The starting design was a helical minibinder of 80 residues, set against strands and loops of its target, an avidin family protein from Rhodobacterales.

Target sequence: MYFLARISAGLALALCPVAATAFDSGGTGYGVSSSEVMPIHDGLVLVKVSSEYSRFETDDPDSPMASATGPCWGTMVIDQGVVSGGGNCHYTDADGDMVAMSWTAQGMSEGRTQGVWEVMGGTGKWANAQGSGTFNGGGQGADYTNIVTGEMTLE

Starting binder sequence: SKLEEVKAIVQSAFKSQNEKMDAIKDPAAEETKRIIKEKQQALMDKIDVAIAEDDEDLVDEILIYFIFIAVEFFDLLKAQ

Backbone model:
């Protein structure tokens, strides 16, 4: 009788999939940015935006993101003060492994743009990557920074 | 010039914003109106400097500041 109870409890725990261990993917991205701003009328503006990250200063120095560089790009619409739009990022790390992300703009305040990002997948270590978080980007040209929060799993 | 075109667009938009802000009677909005008008004037001054220096590289930066002011203005309207 105790043998069956122990087997059932042990088997349930042993057969439970262990969730992939998340790592803190937050930090500050440094790079350059450019934008093309197209005002249409006093309540509608369109923006083409691009950036190139040359360095991520990760909160966790062991983060797989610590060596990642590459571009982000997209479009935004500001319609009666409502910010929408988004785009993609393509990062390559020091091993040559690539990770793709999507980003969505949600607001603008204090001279910066806020939104969310999600992992789309990648190659090598990023092949099964999942993750999401927030961004807060600002600055012009070579003064561009992006304060990022979030978590990722590689499994 | 592109800067002169941008100045005209920004001036027209700020005139419209100010007309709408002046119609808001809520005393709680007065500090926000003041801050927005200060930012509007600061941007107009930057545009004038850029024109005087013939610095066309500033067009996109000017328009980004214009967007931030517009977002603050529309946030004020929504709070009413």
């Amino acid at each position: 009788m105790y043998f069956l109870a122990r087997i059932s409890a042990g088997l349930a725990l042993a057969l439970c999939p262990v969730a992939a261990t998340a790592f803190d993917s937050g930090g500050t991205g440094y790079g350059v940015s450019s934008s093309e701003v197209m005002p249409i009328h006093d309540g509608l503006v369109l923006v083409k935006v691009s950036s190139e990250y040359s360095r991520f200063e990760t909160d966790d120095p062991d983060s797989p993101m610590a060596s990642a560089t590459g571009p982000c790009w997209g479009t935004m619409v500001i319609d009666q003060g409502v910010v929408s739009g988004g785009g993609n990022c393509h990062y390559t790390d020091a091993d040559g492994d690539m990770v793709a992300m999507s980003w969505t703009a949600q607001g603008m305040s204090e001279g910066r743009t806020q939104g969310v990002w999600e992992v789309m997948g990648g190659t090598g270590k990023w092949a099964n990557a999942q993750g999401s978080g927030t961004f807060n980007g600002g600055g012009q040209g070579a003064d561009y920074t992006n304060i990022v929060t979030g978590e990722m799993t590689l499994e | 010039s592109k800067l002169e075109e941008v100045k005209a667009i920004v001036q027209s938009a700020f005139k419209s914003q100010n007309e709408k802000m002046d119609a808001i009677k809520d005393p709680a909005a007065e500090e926000t109106k003041r801050i927005i008008k200060e930012k509007q004037q600061a941007l107009m001054d930057k545009i004038d400097v850029a024109i005087a220096e013939d610095d066309e590289d500033l067009v996109d930066e000017i328009l980004i500041y214009f967007i931030f002011i517009a977002v603050e203005f529309f946030d004020l309207l929504k709070a009413q």

All structures and outcomes below were computed with a structural model, so they are plausible predictions that no experiment has checked.

On the binder's first helix, I9 rested on target P39, while A13 and S16 met target D42, the serine through a hydrogen bond. On the third helix, L63 and I67 covered a hydrophobic patch formed by target V37, P39, V45, I78 and M108. Binder F68 lay against target M108, G111 and R112, and binder F74 against the target loop residues G43, Q80 and G81. Each mutant was compared with its parent sequence, the best design up to that point.

## Mutant 1: F74P

F74P, in the third helix, caused a large predicted loss of binding. The phenylalanine had covered target G43, Q80 and G81, whereas the mutant could not be placed reliably on the target. Proline removed the aromatic ring and probably also distorted the helix.

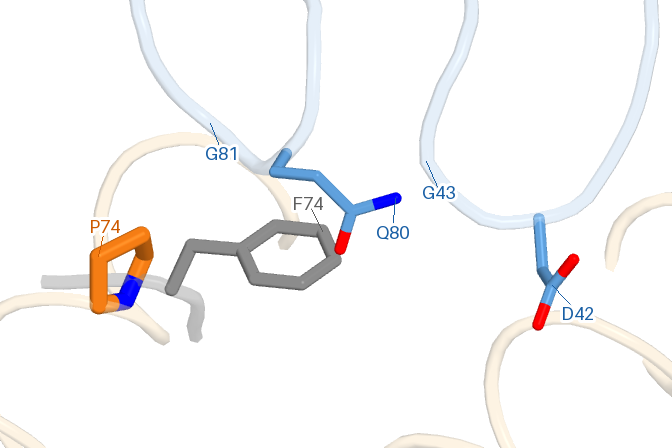
Binder F74P near target D42, G43, Q80 and G81, with the old side chain in gray, the new one in orange and target residues in blue. Throughout, dashed lines are the polar contacts of just the one model drawn; the text follows the consensus of the predictions, so the two can differ.

## Mutant 2: L63Y

With L63Y, predicted binding was essentially unchanged. Tyrosine lay on target V37 and P39 just as leucine had, suggesting that the site had room for a ring but gained nothing from it. Leucine was retained.

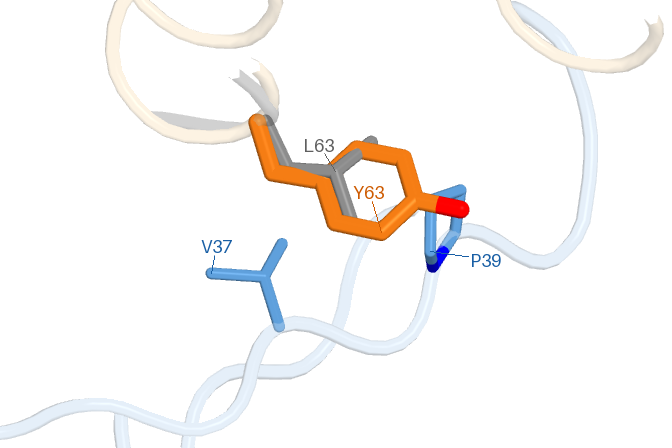
Binder L63Y beside target V37 and P39.

## Mutant 3: F74T

The F74T mutant was a poorer predicted binder. No dependable bound arrangement emerged, so its contacts could not be read. Threonine is short and branched, and presumably could not span the target loops as phenylalanine had.

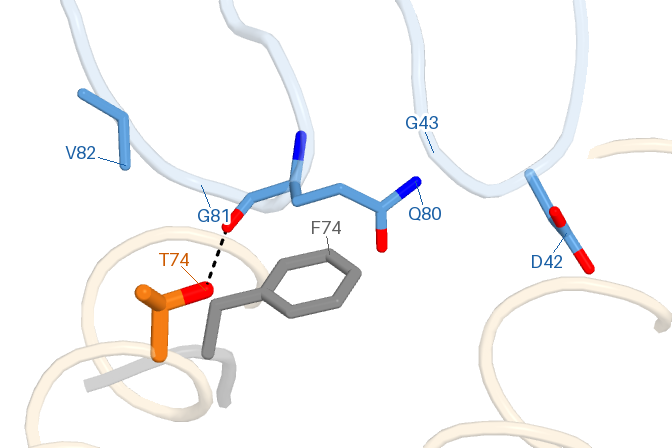
Binder F74T with target D42, G43, Q80, G81 and V82.

## Mutant 4: F66Y

Computed binding went up with F66Y, which entered the parent sequence. This third-helix phenylalanine had only grazed target V45, and tyrosine brushed target D42 as well. Elsewhere, binder D60 gained contact with target S35 and a hydrogen bond to the backbone of target V37. The benefit may therefore have come partly from a shift in how the helix sat.

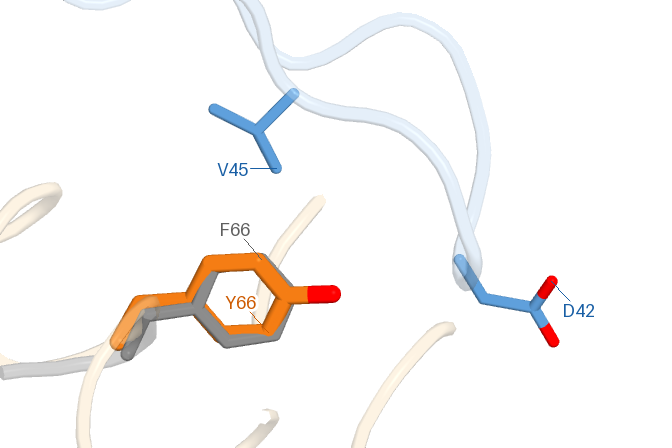
Binder F66Y near target D42 and V45.

## Mutant 5: K20A

Predicted binding was weaker after K20A, in the first helix. Lysine had made only glancing contact with target D42, and alanine made no lasting contact at all. Opposite charges attract without close packing, so the lysine may have helped by lying near the aspartate.

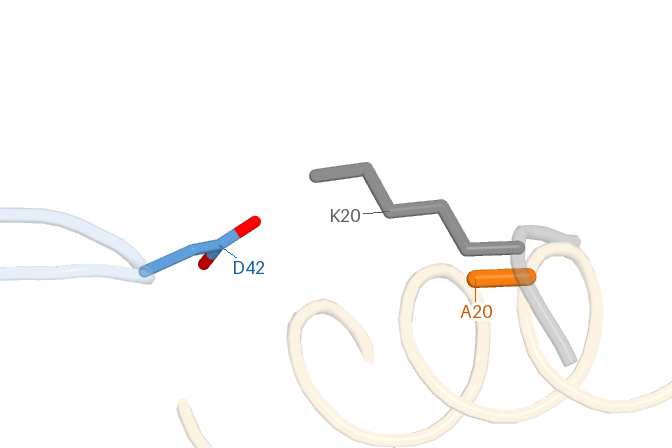
Binder K20A and target D42.

## Mutant 6: F74N

F74N gave a predicted loss. Asparagine still reached target G81 but no longer G43 or Q80. Other contacts rearranged: binder S12 formed a hydrogen bond to target D42 and binder D60 and I64 met target V37, while D60 left target S35 and binder E61 left target Q140. The new contacts apparently did not make up for the missing ring.

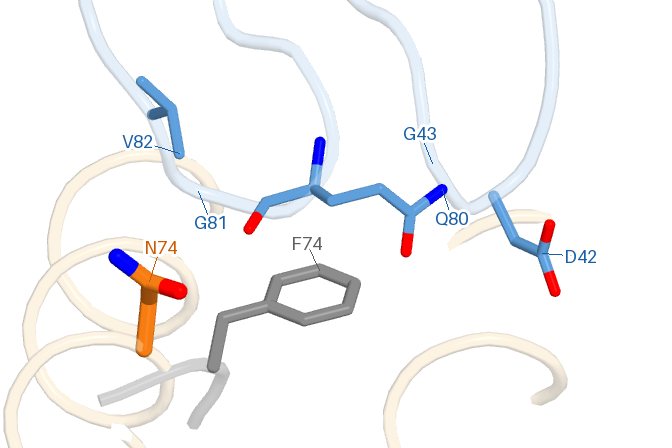
Binder F74N among target D42, G43, Q80, G81 and V82.

## Mutant 7: F74L

Computed binding went down sharply with F74L, and the binder's position on the target became uncertain. Leucine is hydrophobic and well suited to helices, so those properties alone seemed insufficient. Glycines such as target G43 and G81 leave their backbone exposed, and a flat ring probably covered it better than a branched chain could.

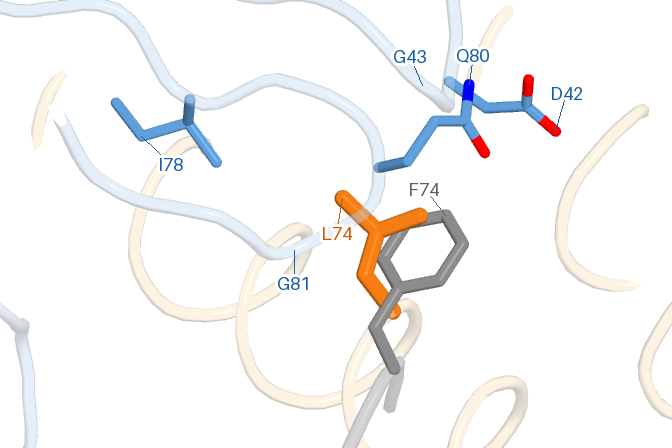
Binder F74L with target D42, G43, I78, Q80 and G81.

## Mutant 8: S16N and F74E

Together, S16N and F74E made a much poorer predicted binder. In the parent sequence, S16 had a hydrogen bond to target D42 and F74 covered the target loops, but the mutant yielded no trustworthy complex. A glutamate near the acidic D42 may have been unfavorable, although the effects of the two substitutions could not be separated.

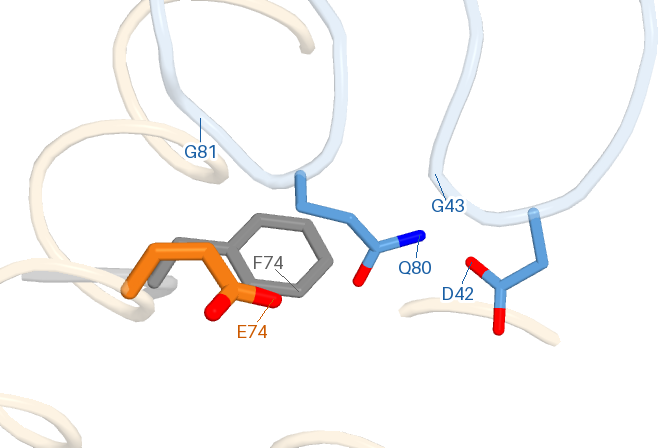
Binder F74E near target D42, G43, Q80 and G81.

## Mutant 9: I9F

I9F, in the first helix, brought a large predicted gain and was carried forward. Isoleucine had contacted only target P39, whereas phenylalanine extended across P39, H41 and D42. Binder I64 also settled against target V37. Aromatic rings pack well against proline and histidine, and this wider coverage probably explained the improvement.

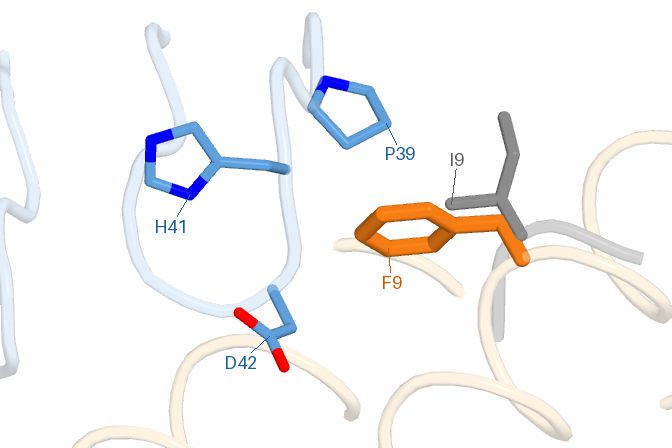
Binder I9F beside target P39, H41 and D42.

## Mutant 10: I67V and K78R

Predicted binding was stronger with I67V and K78R, and both joined the parent sequence. Valine kept the isoleucine's contacts with target V45, I78 and M108. Near the end of the third helix, arginine formed a hydrogen bond to the backbone of target Q80, where lysine had made no persistent contact. Binder V71 also met target G81, and binder Y66 shifted from target V45 to D42. The new hydrogen bond was a plausible contributor, but neither substitution was tested alone.

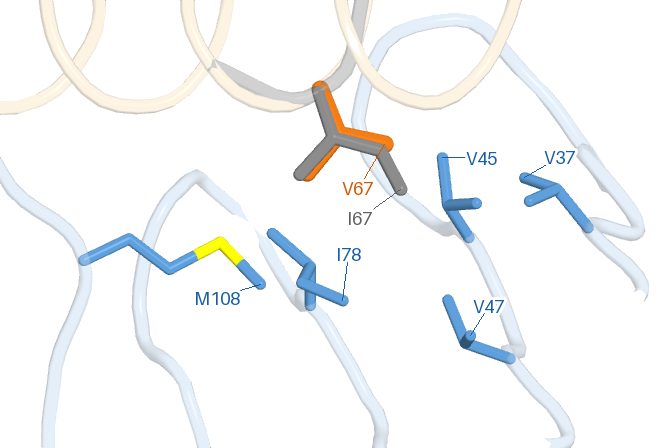
Binder I67V among target V37, V45, V47, I78 and M108.

## Mutant 11: F9Y

F9Y lowered computed binding. Tyrosine kept the contacts with target P39, H41 and D42 and even added a hydrogen bond to the H41 backbone, although binder Y66 no longer packed against target D42. One possible reason is that removing the hydroxyl from water cost more than the new bond repaid.

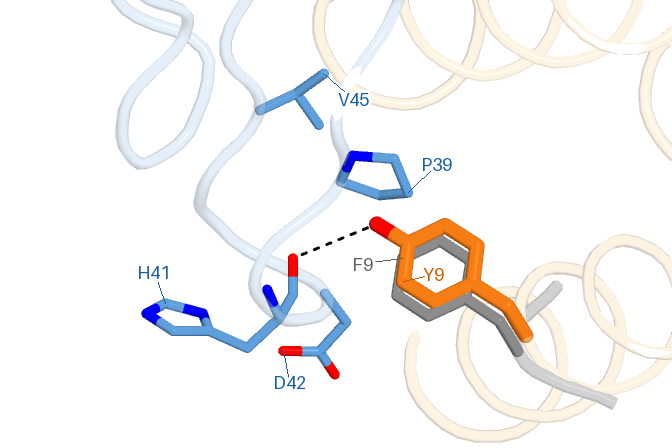
Binder F9Y with target P39, H41, D42 and V45.

## Mutant 12: R78L

The R78L substitution produced a predicted loss. The hydrogen bond to the backbone of target Q80 disappeared, leucine found no stable partner, and binder Y66 lost its packing against target D42. This supported a role for arginine's long reach and hydrogen-bonding tip.

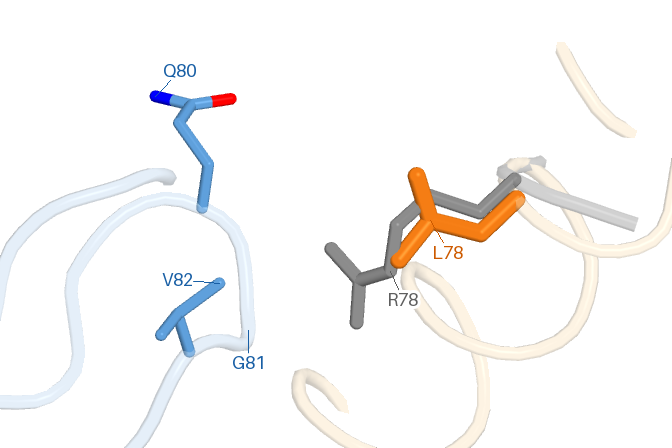
Binder R78L near target Q80, G81 and V82.

## Mutant 13: Y65D

Y65D left computed binding about where it was and was not kept. Tyrosine had only skimmed target Q140, and aspartate made no sustained contact, while binder F68 picked up target S109. Tolerance of so different a side chain suggested that position 65 contributed little to the interface.

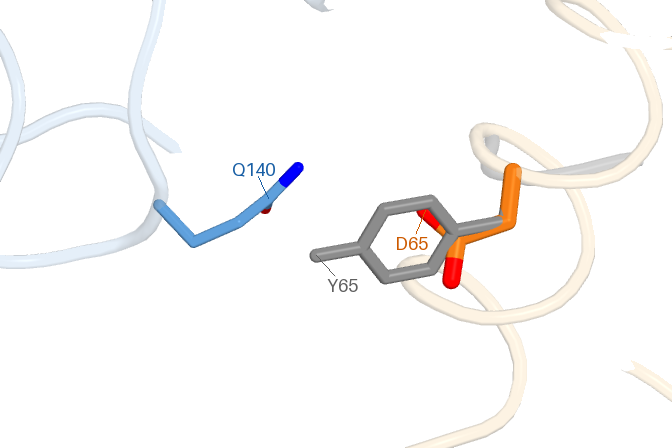
Binder Y65D and target Q140.

## Mutant 14: E61Y

The E61Y mutant was neither a better nor a poorer predicted binder, so glutamate stayed. Both side chains lay against target Q140. Binder Y66 again lost its packing against target D42, this time without penalty, which cautioned against blaming that contact alone for losses in other mutants.

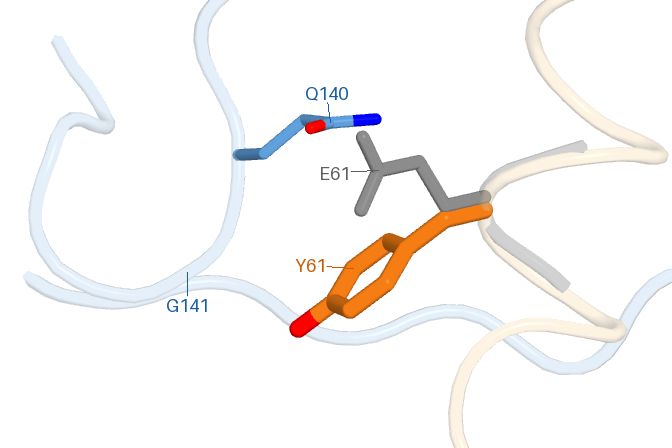
Binder E61Y beside target Q140 and G141.

## Mutant 15: F9H and E61T

Combining F9H with E61T weakened predicted binding. Histidine retained target P39 but lost H41 and D42, while threonine preserved the contact with target Q140. Binder Y66 lost both its packing against target D42 and a hydrogen bond to that residue's backbone, though binder S16 gained a hydrogen bond to D42. The smaller, more polar ring at position 9 was the likelier cause, but its effect was not isolated.

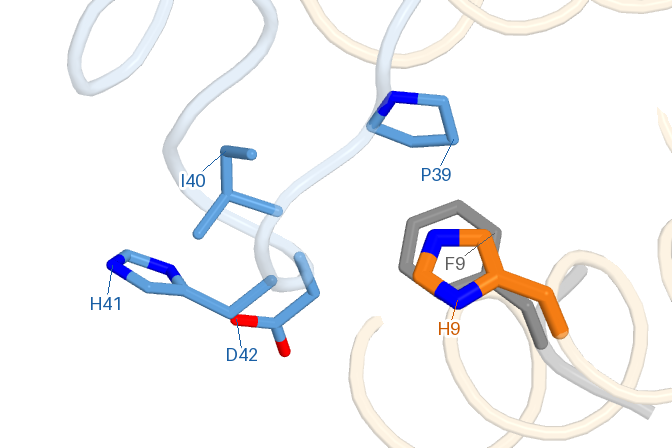
Binder F9H with target P39, I40, H41 and D42.

## Mutant 16: A28G

A28G made no appreciable difference to predicted binding and was not adopted. The position lay on the second helix, away from the interface, and neither alanine nor glycine engaged the target.

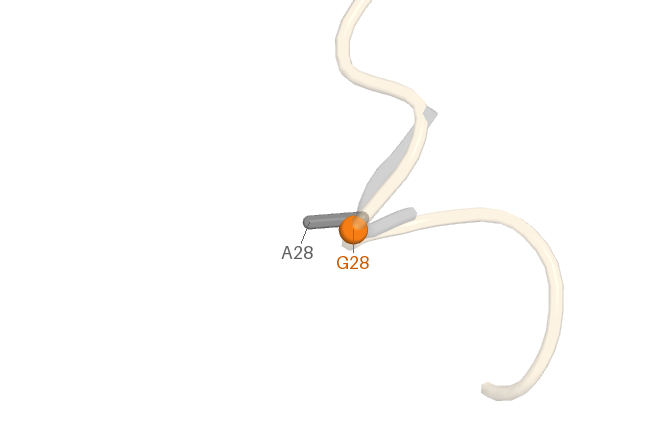
Binder A28G, with no target residue near enough to be drawn.

## Mutant 17: F74Y

Computed binding held steady with F74Y, and the parent sequence kept phenylalanine. Tyrosine preserved the contacts with target G43, Q80 and G81 and added a hydrogen bond to Q80, with no evident net benefit. The shared aromatic ring appeared to be what mattered.

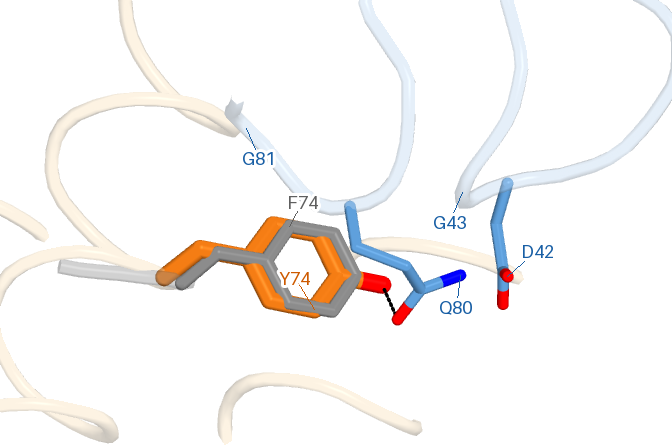
Binder F74Y beside target D42, G43, Q80 and G81.

## Mutant 18: A13N

Predicted binding was far weaker with A13N. Asparagine touched target D42 as alanine had, but binder F9 and Y66 both lost their packing there, and Y66 lost its hydrogen bond to the D42 backbone. The larger side chain may have held this target loop away from its other partners.

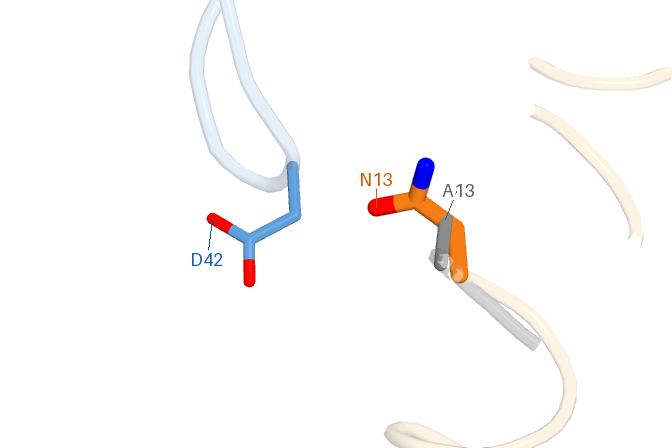
Binder A13N next to target D42.

## Mutant 19: F74K

F74K led to a large predicted loss. Lysine contacted target Q80 and G81 and formed a hydrogen bond to Q80, but it missed target G43, and binder Y66 ceased to pack against target D42. A flexible, charged chain apparently could not replace a ring lying across both loops.

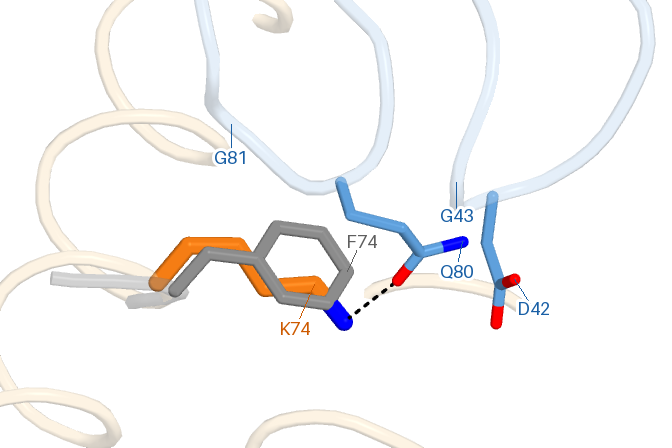
Binder F74K with target D42, G43, Q80 and G81.

## The resulting design

The best design was mutant 10, which carried I9F, F66Y, I67V and K78R. It was a far better predicted binder than the starting design, and its interface was modelled with confidence.

Final binder sequence: SKLEEVKAFVQSAFKSQNEKMDAIKDPAAEETKRIIKEKQQALMDKIDVAIAEDDEDLVDEILIYYVFIAVEFFDLLRAQ

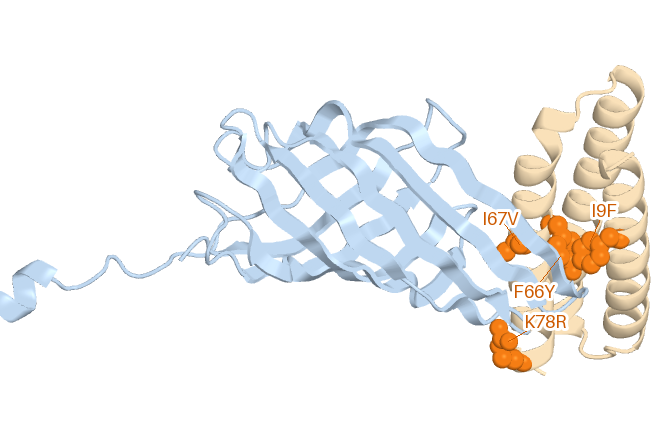
The whole final complex, with the target in pale blue, the binder in pale orange and side chains that differ from the start as orange spheres.

For this target, the predictions favored a hydrophobic third-helix face, with binder L63, I64, V67, F68 and V71 covering the surface around target V37, V45, V47, I78 and M108. Aromatic rings flanked it: phenylalanine at binder position 9 over target P39, H41 and D42, and phenylalanine or tyrosine at position 74 over target G43, Q80 and G81. Around target D42, the preferred binder residues were a small alanine at 13, lysine at 20 and tyrosine at 66. Binder D60, Y66 and R78 supplied hydrogen bonds to the target backbone at V37, D42 and Q80, respectively.

Binder positions 28, 61, 63 and 65 tolerated the single substitutions tried. The predictions disfavored nonaromatic residues at 74, a more polar ring at 9, the bulkier asparagine at 13, and nonpolar replacements for the basic residues at 20 and 78. At positions 9 and 74, they rewarded a well-fitting ring more than an extra hydrogen bond.